# Nanobody design against a thioredoxin family protein

The target was a thioredoxin family protein from Bacillaceae.

Target sequence: MKQQLSYLILTSFLLTSGCWATEAVTNYPFENEEEQIITVLFSNNHTIQNESSFYDALLEFQQLYPDYDLPLTIVYEDERDIIQYFEITEFPTLLVIDGQTVELRIEGHHGKEDILNKLNSIVPQQM

Starting nanobody, numbered sequentially along the chain: QVQLQESGGGLVQPGGSLRLSCAASGLTSSIFFMGWFRQAPGKEREFVAMILVGGSSTDYADSVKGRFTISRDNGKNTVYLQMDSLKPEDTAVYYCAARETFGFGWKTRSVYDSWGQGTQVTVSS

A model of the two together, with the target as the first chain:
């Protein structure tokens, strides 16, 4: 997806090189690589009281899959540019991002087991 | 700033029990994890147990699973370590620790921001 957009920009318009569509891609706020999966938790406070189901699910997921590398970043509500980029309207919100594609979006309050079931869906099925 | 104070250590015979307490004070609303580490003479400080503050998640070192239980009292910001079926190899200084960030790797001492002074546990006949 990222490569396809870059080729379209470079090959389609000599007159447009350098000023419009390429800069929209540079607004992606994270530095993960094309096949790297990352997890982002959007939070509006520094305590876990109203978000405990997400933290419990993430801890249980890591204990179930200790060899699965799923880096976690927490973004607080004062990071307005990142929040706007992903159109976050509720806290907490959990995203799983593969490359630059959002593969899982869990918005608002959920139970621990519901969150864990959704997280389990991103683990590659073996064989 | 978070301050931690351990209590409950002592001398006990093999097979006995002790209960350690860790009281947290200061800016305790920022704490995500509380845990216990221990250090025997001549060894590195090693992970014992962890609890997610405000949640239900716990974890234990393999060497203490089934014998030790971590728990907490939300009203007092106090974490407990119930130690049953104690063995001589459990002899160590036990340290309470607090982590003010959420993340994985909670068995690594360097991710913890605050530490208690330690309490001695001695298991000897």
């Amino acid at each position: 997806m990222k490569q396809q957009l870059s080729y379209l920009i470079l090959t389609s318009f000599l007159l447009t090189s350098g000023c419009w569509a390429t800069e929209a891609v540079t607004n992606y706020p994270f530095e993960n690589e094309e096949e790297q999966i990352i997890t982002v938790l959007f939070s509006n406070n520094h305590t876990i009281q109203n978000e405990s189901s997400f933290y419990d699910a993430l801890l249980e997921f890591q204990q179930l899959y200790p060899d699965y590398d799923l880096p976690l970043t927490i973004v607080y509500e004062d990071e307005r540019d990142i929040i706007q980029y992903f159109e976050i309207t509720e806290f907490p919100t959990l995203l799983v991002i593969d490359g630059q594609t959002v593969e899982l979006r869990i918005e608002g309050h959920h139970g621990k087991e519901d969150i864990l079931n959704k997280l389990n869906s991103i683990v590659p099925q073996q064989m | 700033q978070v301050q931690l104070q351990e209590s409950g250590g002592g001398l006990v015979q093999p097979g006995g029990s002790l209960r350690l307490s860790c009281a947290a004070s200061g800016l305790t609303s920022s704490i995500f994890f509380m845990g216990w580490f221990r250090q025997a003479p001549g060894k590195e400080r090693e992970f014992v147990a962890m609890i997610l503050v405000g949640g239900s998640s716990t974890d234990y070192a393999d060497s203490v699973k089934g014998r030790f239980t971590i728990s907490r009292d939300n009203g007092k910001n106090t974490v407990y370590l119930q130690m049953d079926s104690l063995k001589p190899e459990d002899t160590a200084v036990y340290y309470c620790a607090a982590r003010e960030t959420f993340g994985f790797g909670w068995k690594t001492r360097s991710v913890y921001d605050s530490w208690g002074q330690g309490t001695q546990v001695t298991v000897s006949s």

All structures and effects on binding described here were computed, and none was measured.

## Phe102His

In the nanobody's CDR3, Phe102 lay against the target's Tyr55, Leu58, Leu59, Leu72 and Ile74. With histidine in its place, the variant was predicted to bind far worse and could not be placed reliably on the target. This largely hydrophobic patch probably suited a nonpolar ring better than a smaller, polar one.

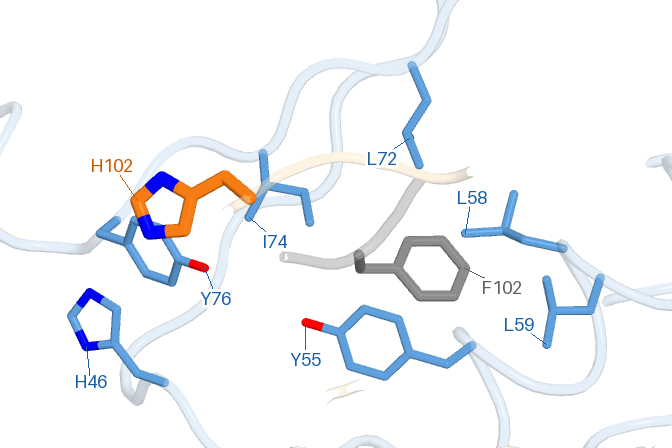
Phe102His overlaid on the parent's pose near target Tyr55, Leu59 and Ile74, with the old side chain gray, the new one orange and target residues blue. Here and below, any dashes link polar atoms that lie close in one sampled model; the discussion ignores those that don't recur across predictions.

## Asp59Gln

Asp59 in CDR2 rested against target Gln63. Swapping it for glutamine left predicted binding about the same, and the parent sequence was kept. The glutamine only grazed Gln63, the nanobody's Gly54 gained a backbone hydrogen bond to target Ser52, and its Trp106 lost contact with target Gln62. The negative charge seemed dispensable.

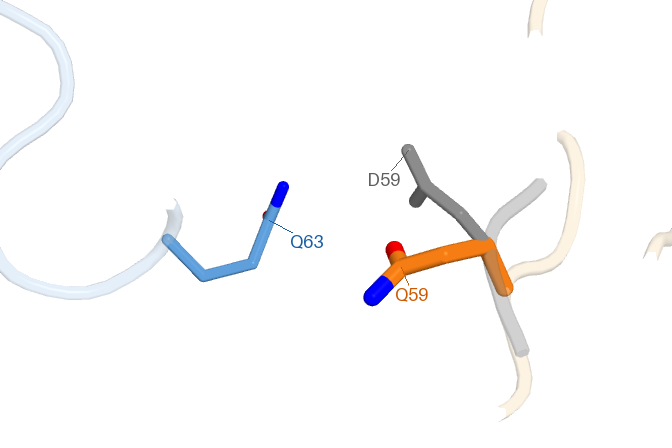
Asp59Gln beside target Gln63.

## Gly55Thr, Phe102Tyr and Phe104Ala

Gly55 in CDR2 brushed the target's Ile48, Ser52 and Asp56. In CDR3, Phe102 occupied the hydrophobic patch and Phe104 met target Leu58, Leu59 and Gln62. The calculation disfavored this variant and gave no dependable pose. Alanine may have removed useful packing, or tyrosine may have buried a hydroxyl, but neither swap was tested alone.

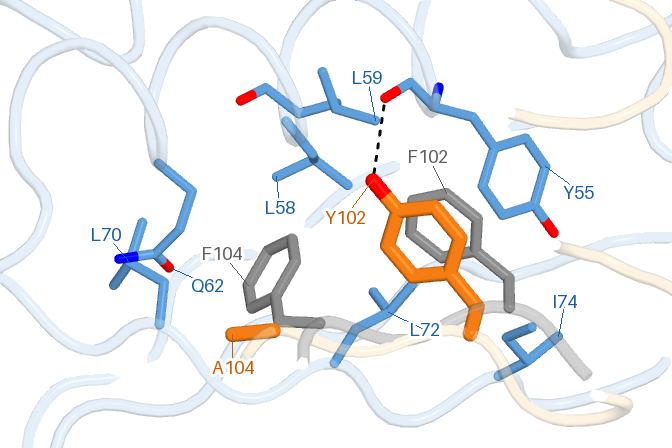
Phe102Tyr and Phe104Ala near target Tyr55, Leu58, Leu59 and Gln62.

## Gly54Tyr, Ser56Phe and Ser57Asp

These swaps all fell in CDR2. Gly54 lightly touched target Ile48 and Ser52, while both serines hydrogen-bonded to target Asp56 through backbone and side chain. Predicted binding was much worse, and the pose was uncertain. Neither serine's hydroxyl survived, and the new aspartate would probably have been repelled by Asp56.

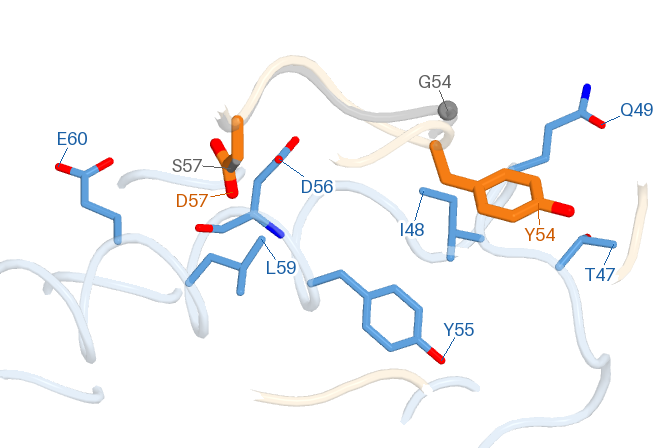
Ser57Asp and Gly54Tyr overlaid on the parent's pose, near target Ile48, Asp56 and Leu59.

## Phe33Tyr, Gly55Tyr and Ser56Asn

Phe33 in CDR1 contacted target Leu59, Gly55 skimmed the surface around target Ser52, and Ser56 bonded to target Asp56. The combination was strongly disfavored by the calculation, with no trustworthy pose. A ring replacing glycine could have crowded the CDR2 turn, and asparagine may have matched Asp56 less well than serine did.

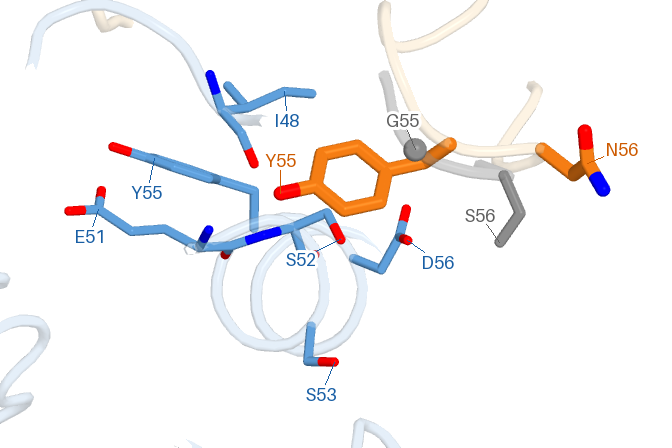
Gly55Tyr and Ser56Asn overlaid on the parent's pose, near target Ile48, Ser52 and Asp56.

## Leu52Ile, Phe102Tyr and Phe104Tyr

Leu52 in CDR2 sat against the target's Ile48, Tyr55, Asp56 and Leu59, and the CDR3 phenylalanines shared target Leu58 and Leu59. This variant was predicted to bind far worse, and its position on the target was unresolved. Adding hydroxyls to both rings may have been costly on a nonpolar surface, though isoleucine's different branching could also have mattered.

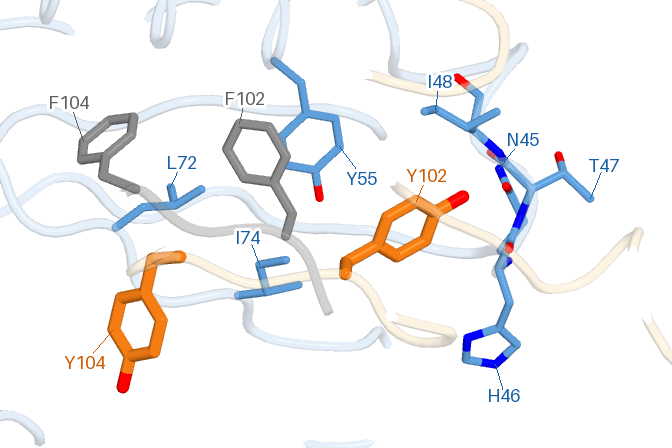
Phe102Tyr and Phe104Tyr with target His46, Tyr55, Leu72 and Ile74.

## Ser57Asp, Phe102His and Phe104Leu

The nanobody's Ser57 bonded to target Asp56, and its Phe102 and Phe104 covered target Leu58 and Leu59. The calculation strongly disfavored the variant and found no reliable pose. Phe102His had been strongly disfavored alone, and aspartate may have added charge repulsion, so little could be learned about the leucine.

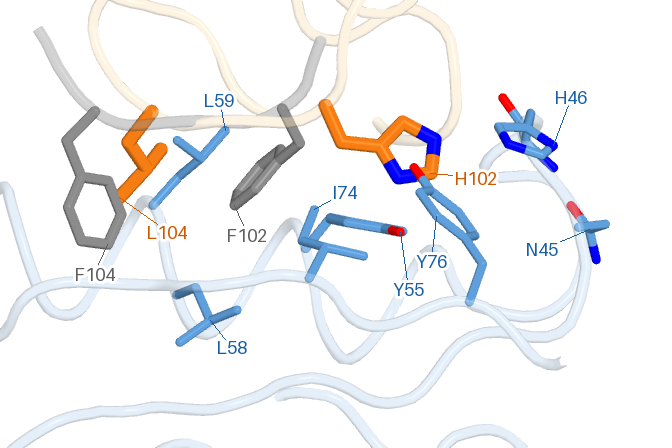
Phe102His and Phe104Leu overlaid on the parent's pose, near target Tyr55, Leu58 and Leu59.

## Gly54Glu

Gly54 in CDR2 made only glancing contact with target Ile48 and Ser52. A glutamate here was predicted to bind worse. It did pack against Ile48, so added contact was not enough. The loop may have needed glycine's flexibility, or the charge may have been unwelcome beside a nonpolar residue.

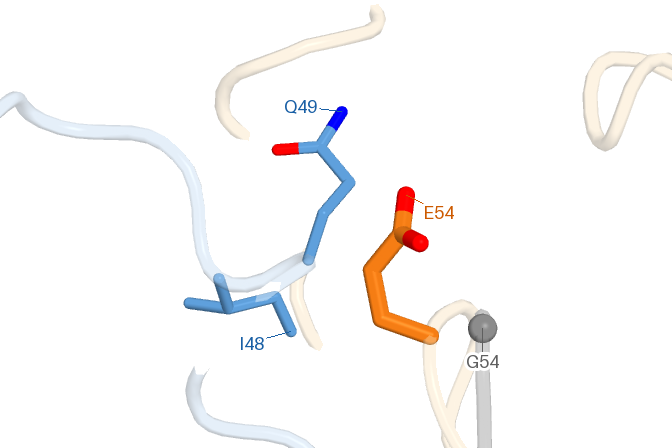
Gly54Glu next to target Ile48 and Gln49.

## Gly54Ala, Ser57Pro and Asp59Glu

Along CDR2, Gly54 grazed target Ile48 and Ser52, Ser57 bonded to target Asp56, and Asp59 met target Gln63. Together the swaps were predicted to bind much worse, leaving no credible pose. Proline was a likely contributor, since it has neither a hydroxyl nor a backbone NH to offer Asp56. Losing the glycine may also have hurt.

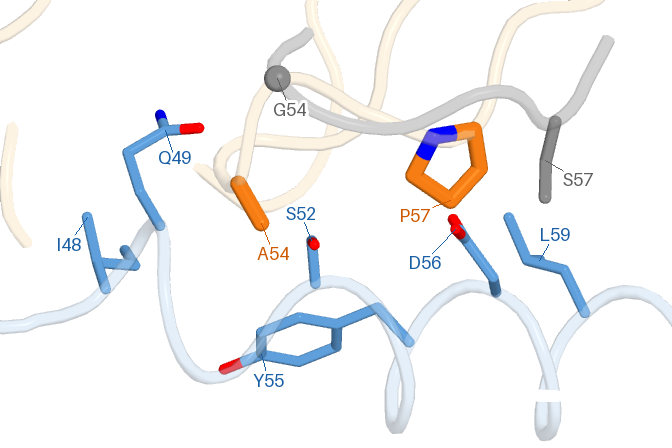
Ser57Pro and Gly54Ala near target Ile48, Ser52, Asp56 and Leu59.

## Ser29His, Leu52Tyr and Trp106Asn

Ser29 in CDR1 had no lasting contact, Leu52 lay on target Ile48, Tyr55, Asp56 and Leu59, and Trp106 in CDR3 covered target Leu59, Gln62 and Gln63. The calculation had no real preference, so the starting nanobody remained the parent sequence.

The nanobody's His29 stayed free, Tyr52 kept the leucine's partners except Ile48, and Asn106 only brushed Leu59. Its Ser56 side chain and Ser57 backbone also lost their bonds to Asp56. The contacts did not explain why these losses were tolerated.

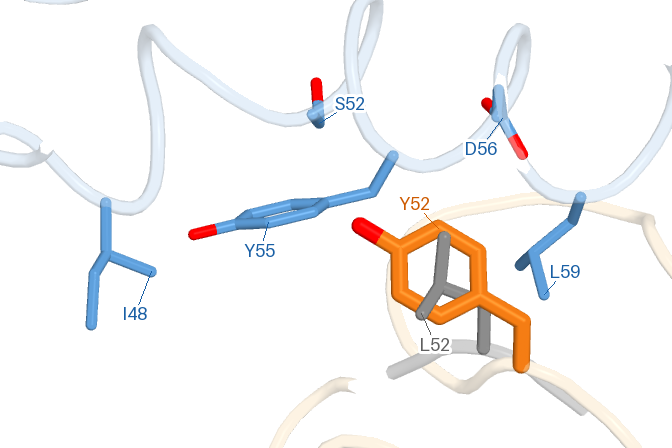
Leu52Tyr among target Ile48, Tyr55, Asp56 and Leu59.

## Glu100Leu, Phe104Leu and Gly105Lys

In CDR3, Glu100 and Gly105 had no stable contacts, while Phe104 touched target Leu58, Leu59 and Gln62. This variant was predicted to bind better and became the parent sequence.

The nanobody's Leu104 kept those partners and also reached target Leu72, and its Phe32 gained contact with target Thr47. Leu100 and Lys105 made no consistent contact. Leucine may have fitted the patch more closely, and a more positive loop may have suited this acidic target, but the contributions could not be separated.

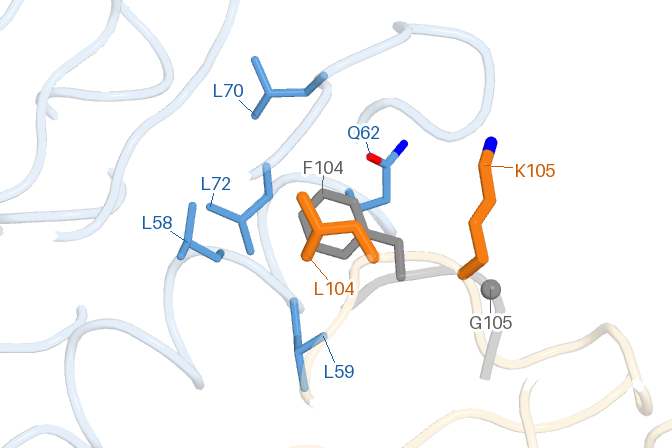
Phe104Leu and Gly105Lys with target Leu58, Leu59, Gln62 and Leu72.

## Ser29Tyr, Thr58Glu and Arg99Ala

In the new parent sequence, Ser29 grazed target Thr47, Thr58 in CDR2 made a backbone hydrogen bond to target Gln63, and Arg99 in CDR3 had no regular partner. The calculation favored the variant, and all three swaps were carried forward. Tyr29 still only grazed Thr47, Glu58 kept the backbone bond and Ala99 stayed off the target, so the contacts left the gain unexplained.

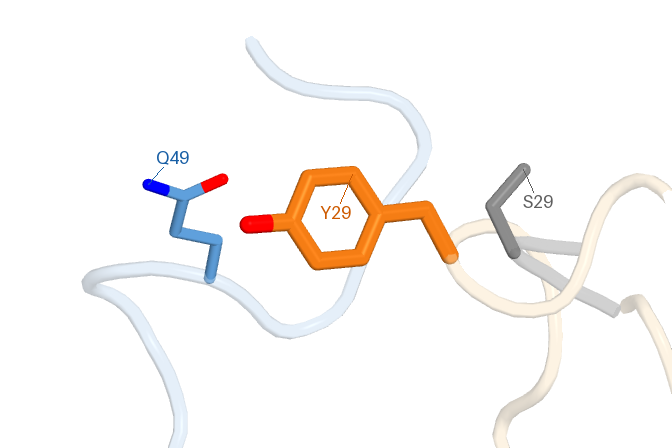
Ser29Tyr near target Gln49.

## Ser57Thr

The nanobody's Ser57 hydrogen-bonded to target Asp56 and leaned on target Leu59. With threonine, it was predicted to bind better, and this variant became the parent sequence. The contacts were unchanged. Unlike aspartate or proline, threonine preserved the hydroxyl, and its extra methyl may have steadied the loop or sat more snugly against Leu59.

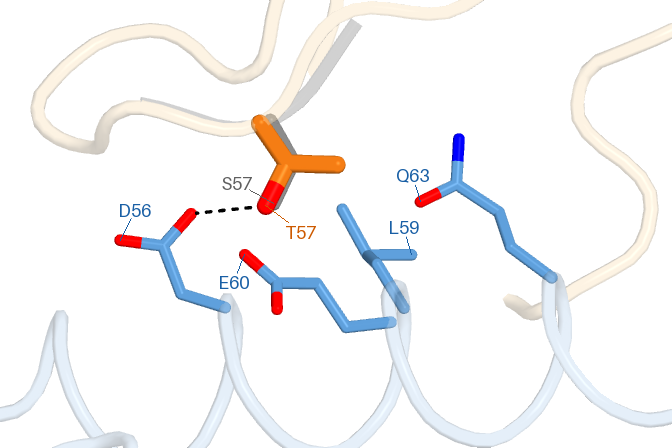
Ser57Thr with target Asp56, Leu59, Glu60 and Gln63.

## Glu58Thr, Ala99Phe and Leu104Phe

The nanobody's Glu58 bonded to target Gln63 through its backbone, Ala99 had no persistent contact, and Leu104 met target Leu58, Leu59, Gln62, Leu70 and Leu72. These swaps were strongly disfavored by the calculation.

Phe104 missed Leu70 and Leu72, Thr58 only skimmed Gln63, and Phe99 found no partner. Elsewhere, the nanobody's Phe32 lost target Thr47, Phe102 lost target Ile74, and Asp59 lost a hydrogen bond to Gln63, although Tyr29 settled onto Thr47. The larger side chains may have shifted CDR3 and loosened the fit.

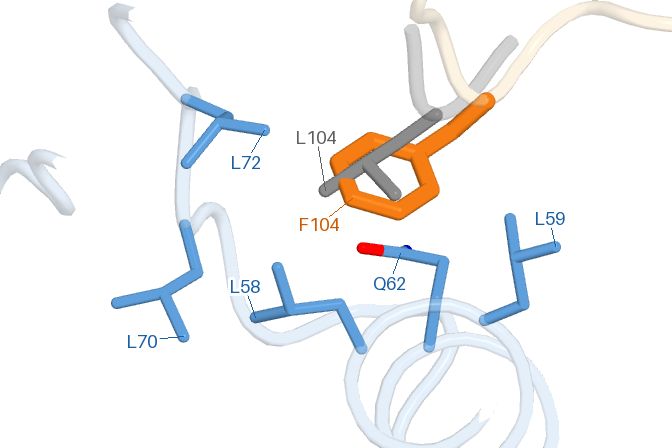
Leu104Phe among target Leu58, Leu59, Gln62, Leu70 and Leu72.

## Phe32Tyr, Phe102Ile and Leu104Trp

Phe32 in CDR1 lay against the target's His46, Thr47, Ile48 and Tyr55, while Phe102 and Leu104 shared the patch around target Leu58 and Leu72. The variant was predicted to bind far worse and had no reliable pose. Isoleucine may have underfilled the ring's place, and tryptophan may have been too bulky beside it.

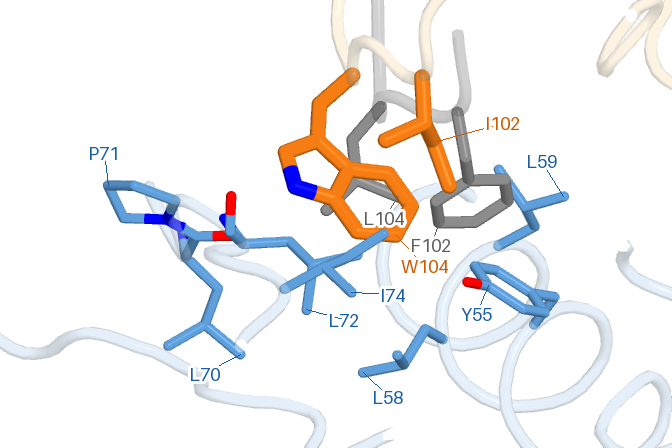
Leu104Trp and Phe102Ile near target Tyr55, Leu58, Leu70 and Leu72.

## Leu52Phe, Gly55Ser and Phe102Ile

The nanobody's Leu52 and Phe102 both contacted target Tyr55 and Leu59, and its Gly55 brushed target Ile48, Ser52 and Asp56. The calculation came out heavily against this variant, with an uncertain pose, and the parent sequence stood. A ring at position 52 had been tolerated in another combination, so losing Phe102 or Gly55 seemed the likelier cause.

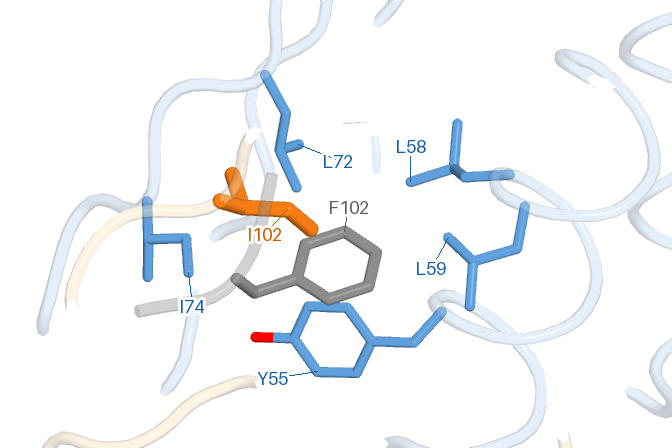
Phe102Ile with target Tyr55, Leu58, Leu59, Leu72 and Ile74.

## The resulting design

The best design carried Ser29Tyr, Ser57Thr, Thr58Glu, Arg99Ala, Glu100Leu, Phe104Leu and Gly105Lys. It was predicted to bind far better than the starting nanobody, with a confidently modelled interface. Its Lys105 formed a salt bridge with target Asp69, which had not appeared when the lysine was introduced.

Final sequence: QVQLQESGGGLVQPGGSLRLSCAASGLTYSIFFMGWFRQAPGKEREFVAMILVGGSTEDYADSVKGRFTISRDNGKNTVYLQMDSLKPEDTAVYYCAAALTFGLKWKTRSVYDSWGQGTQVTVSS

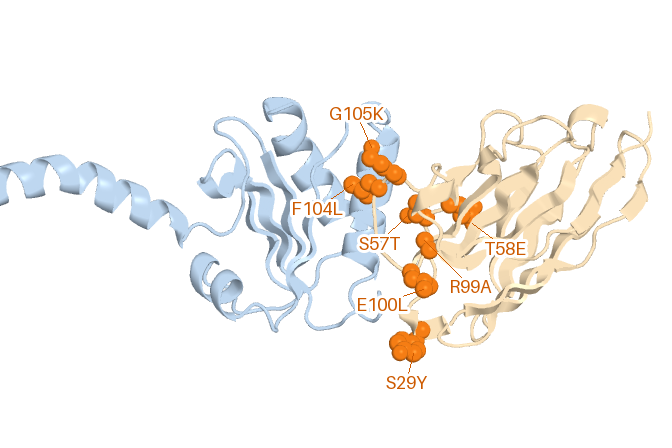
The final complex, with the target pale blue, the nanobody pale orange and side chains that differ from the start as orange spheres.

## What the predictions favored

The predictions favored nonpolar CDR3 side chains on the patch formed by target Tyr55, Leu58, Leu59, Leu70, Leu72 and Ile74: phenylalanine at nanobody position 102 and, less certainly, leucine at 104. The nanobody's Phe32, Phe33, Leu52 and Trp106 extended this packing, though the last two could be replaced in one combination with little predicted change.

At target Asp56, the favored partners were small hydroxyl-bearing residues with free backbone NH groups, namely the nanobody's Ser56 and Thr57, the only swap favored on its own. The nanobody's Glu58 backbone and Asp59 bonded to target Gln63, and its Lys105 supplied a positive charge near target Asp69.

Every variant that replaced the nanobody's Phe102, Gly54 or Gly55 was disfavored, as was every one that changed Ser56 or put aspartate or proline at 57. Among these swaps, only Phe102His and Gly54Glu were tested alone, which made them the clearest ones to avoid.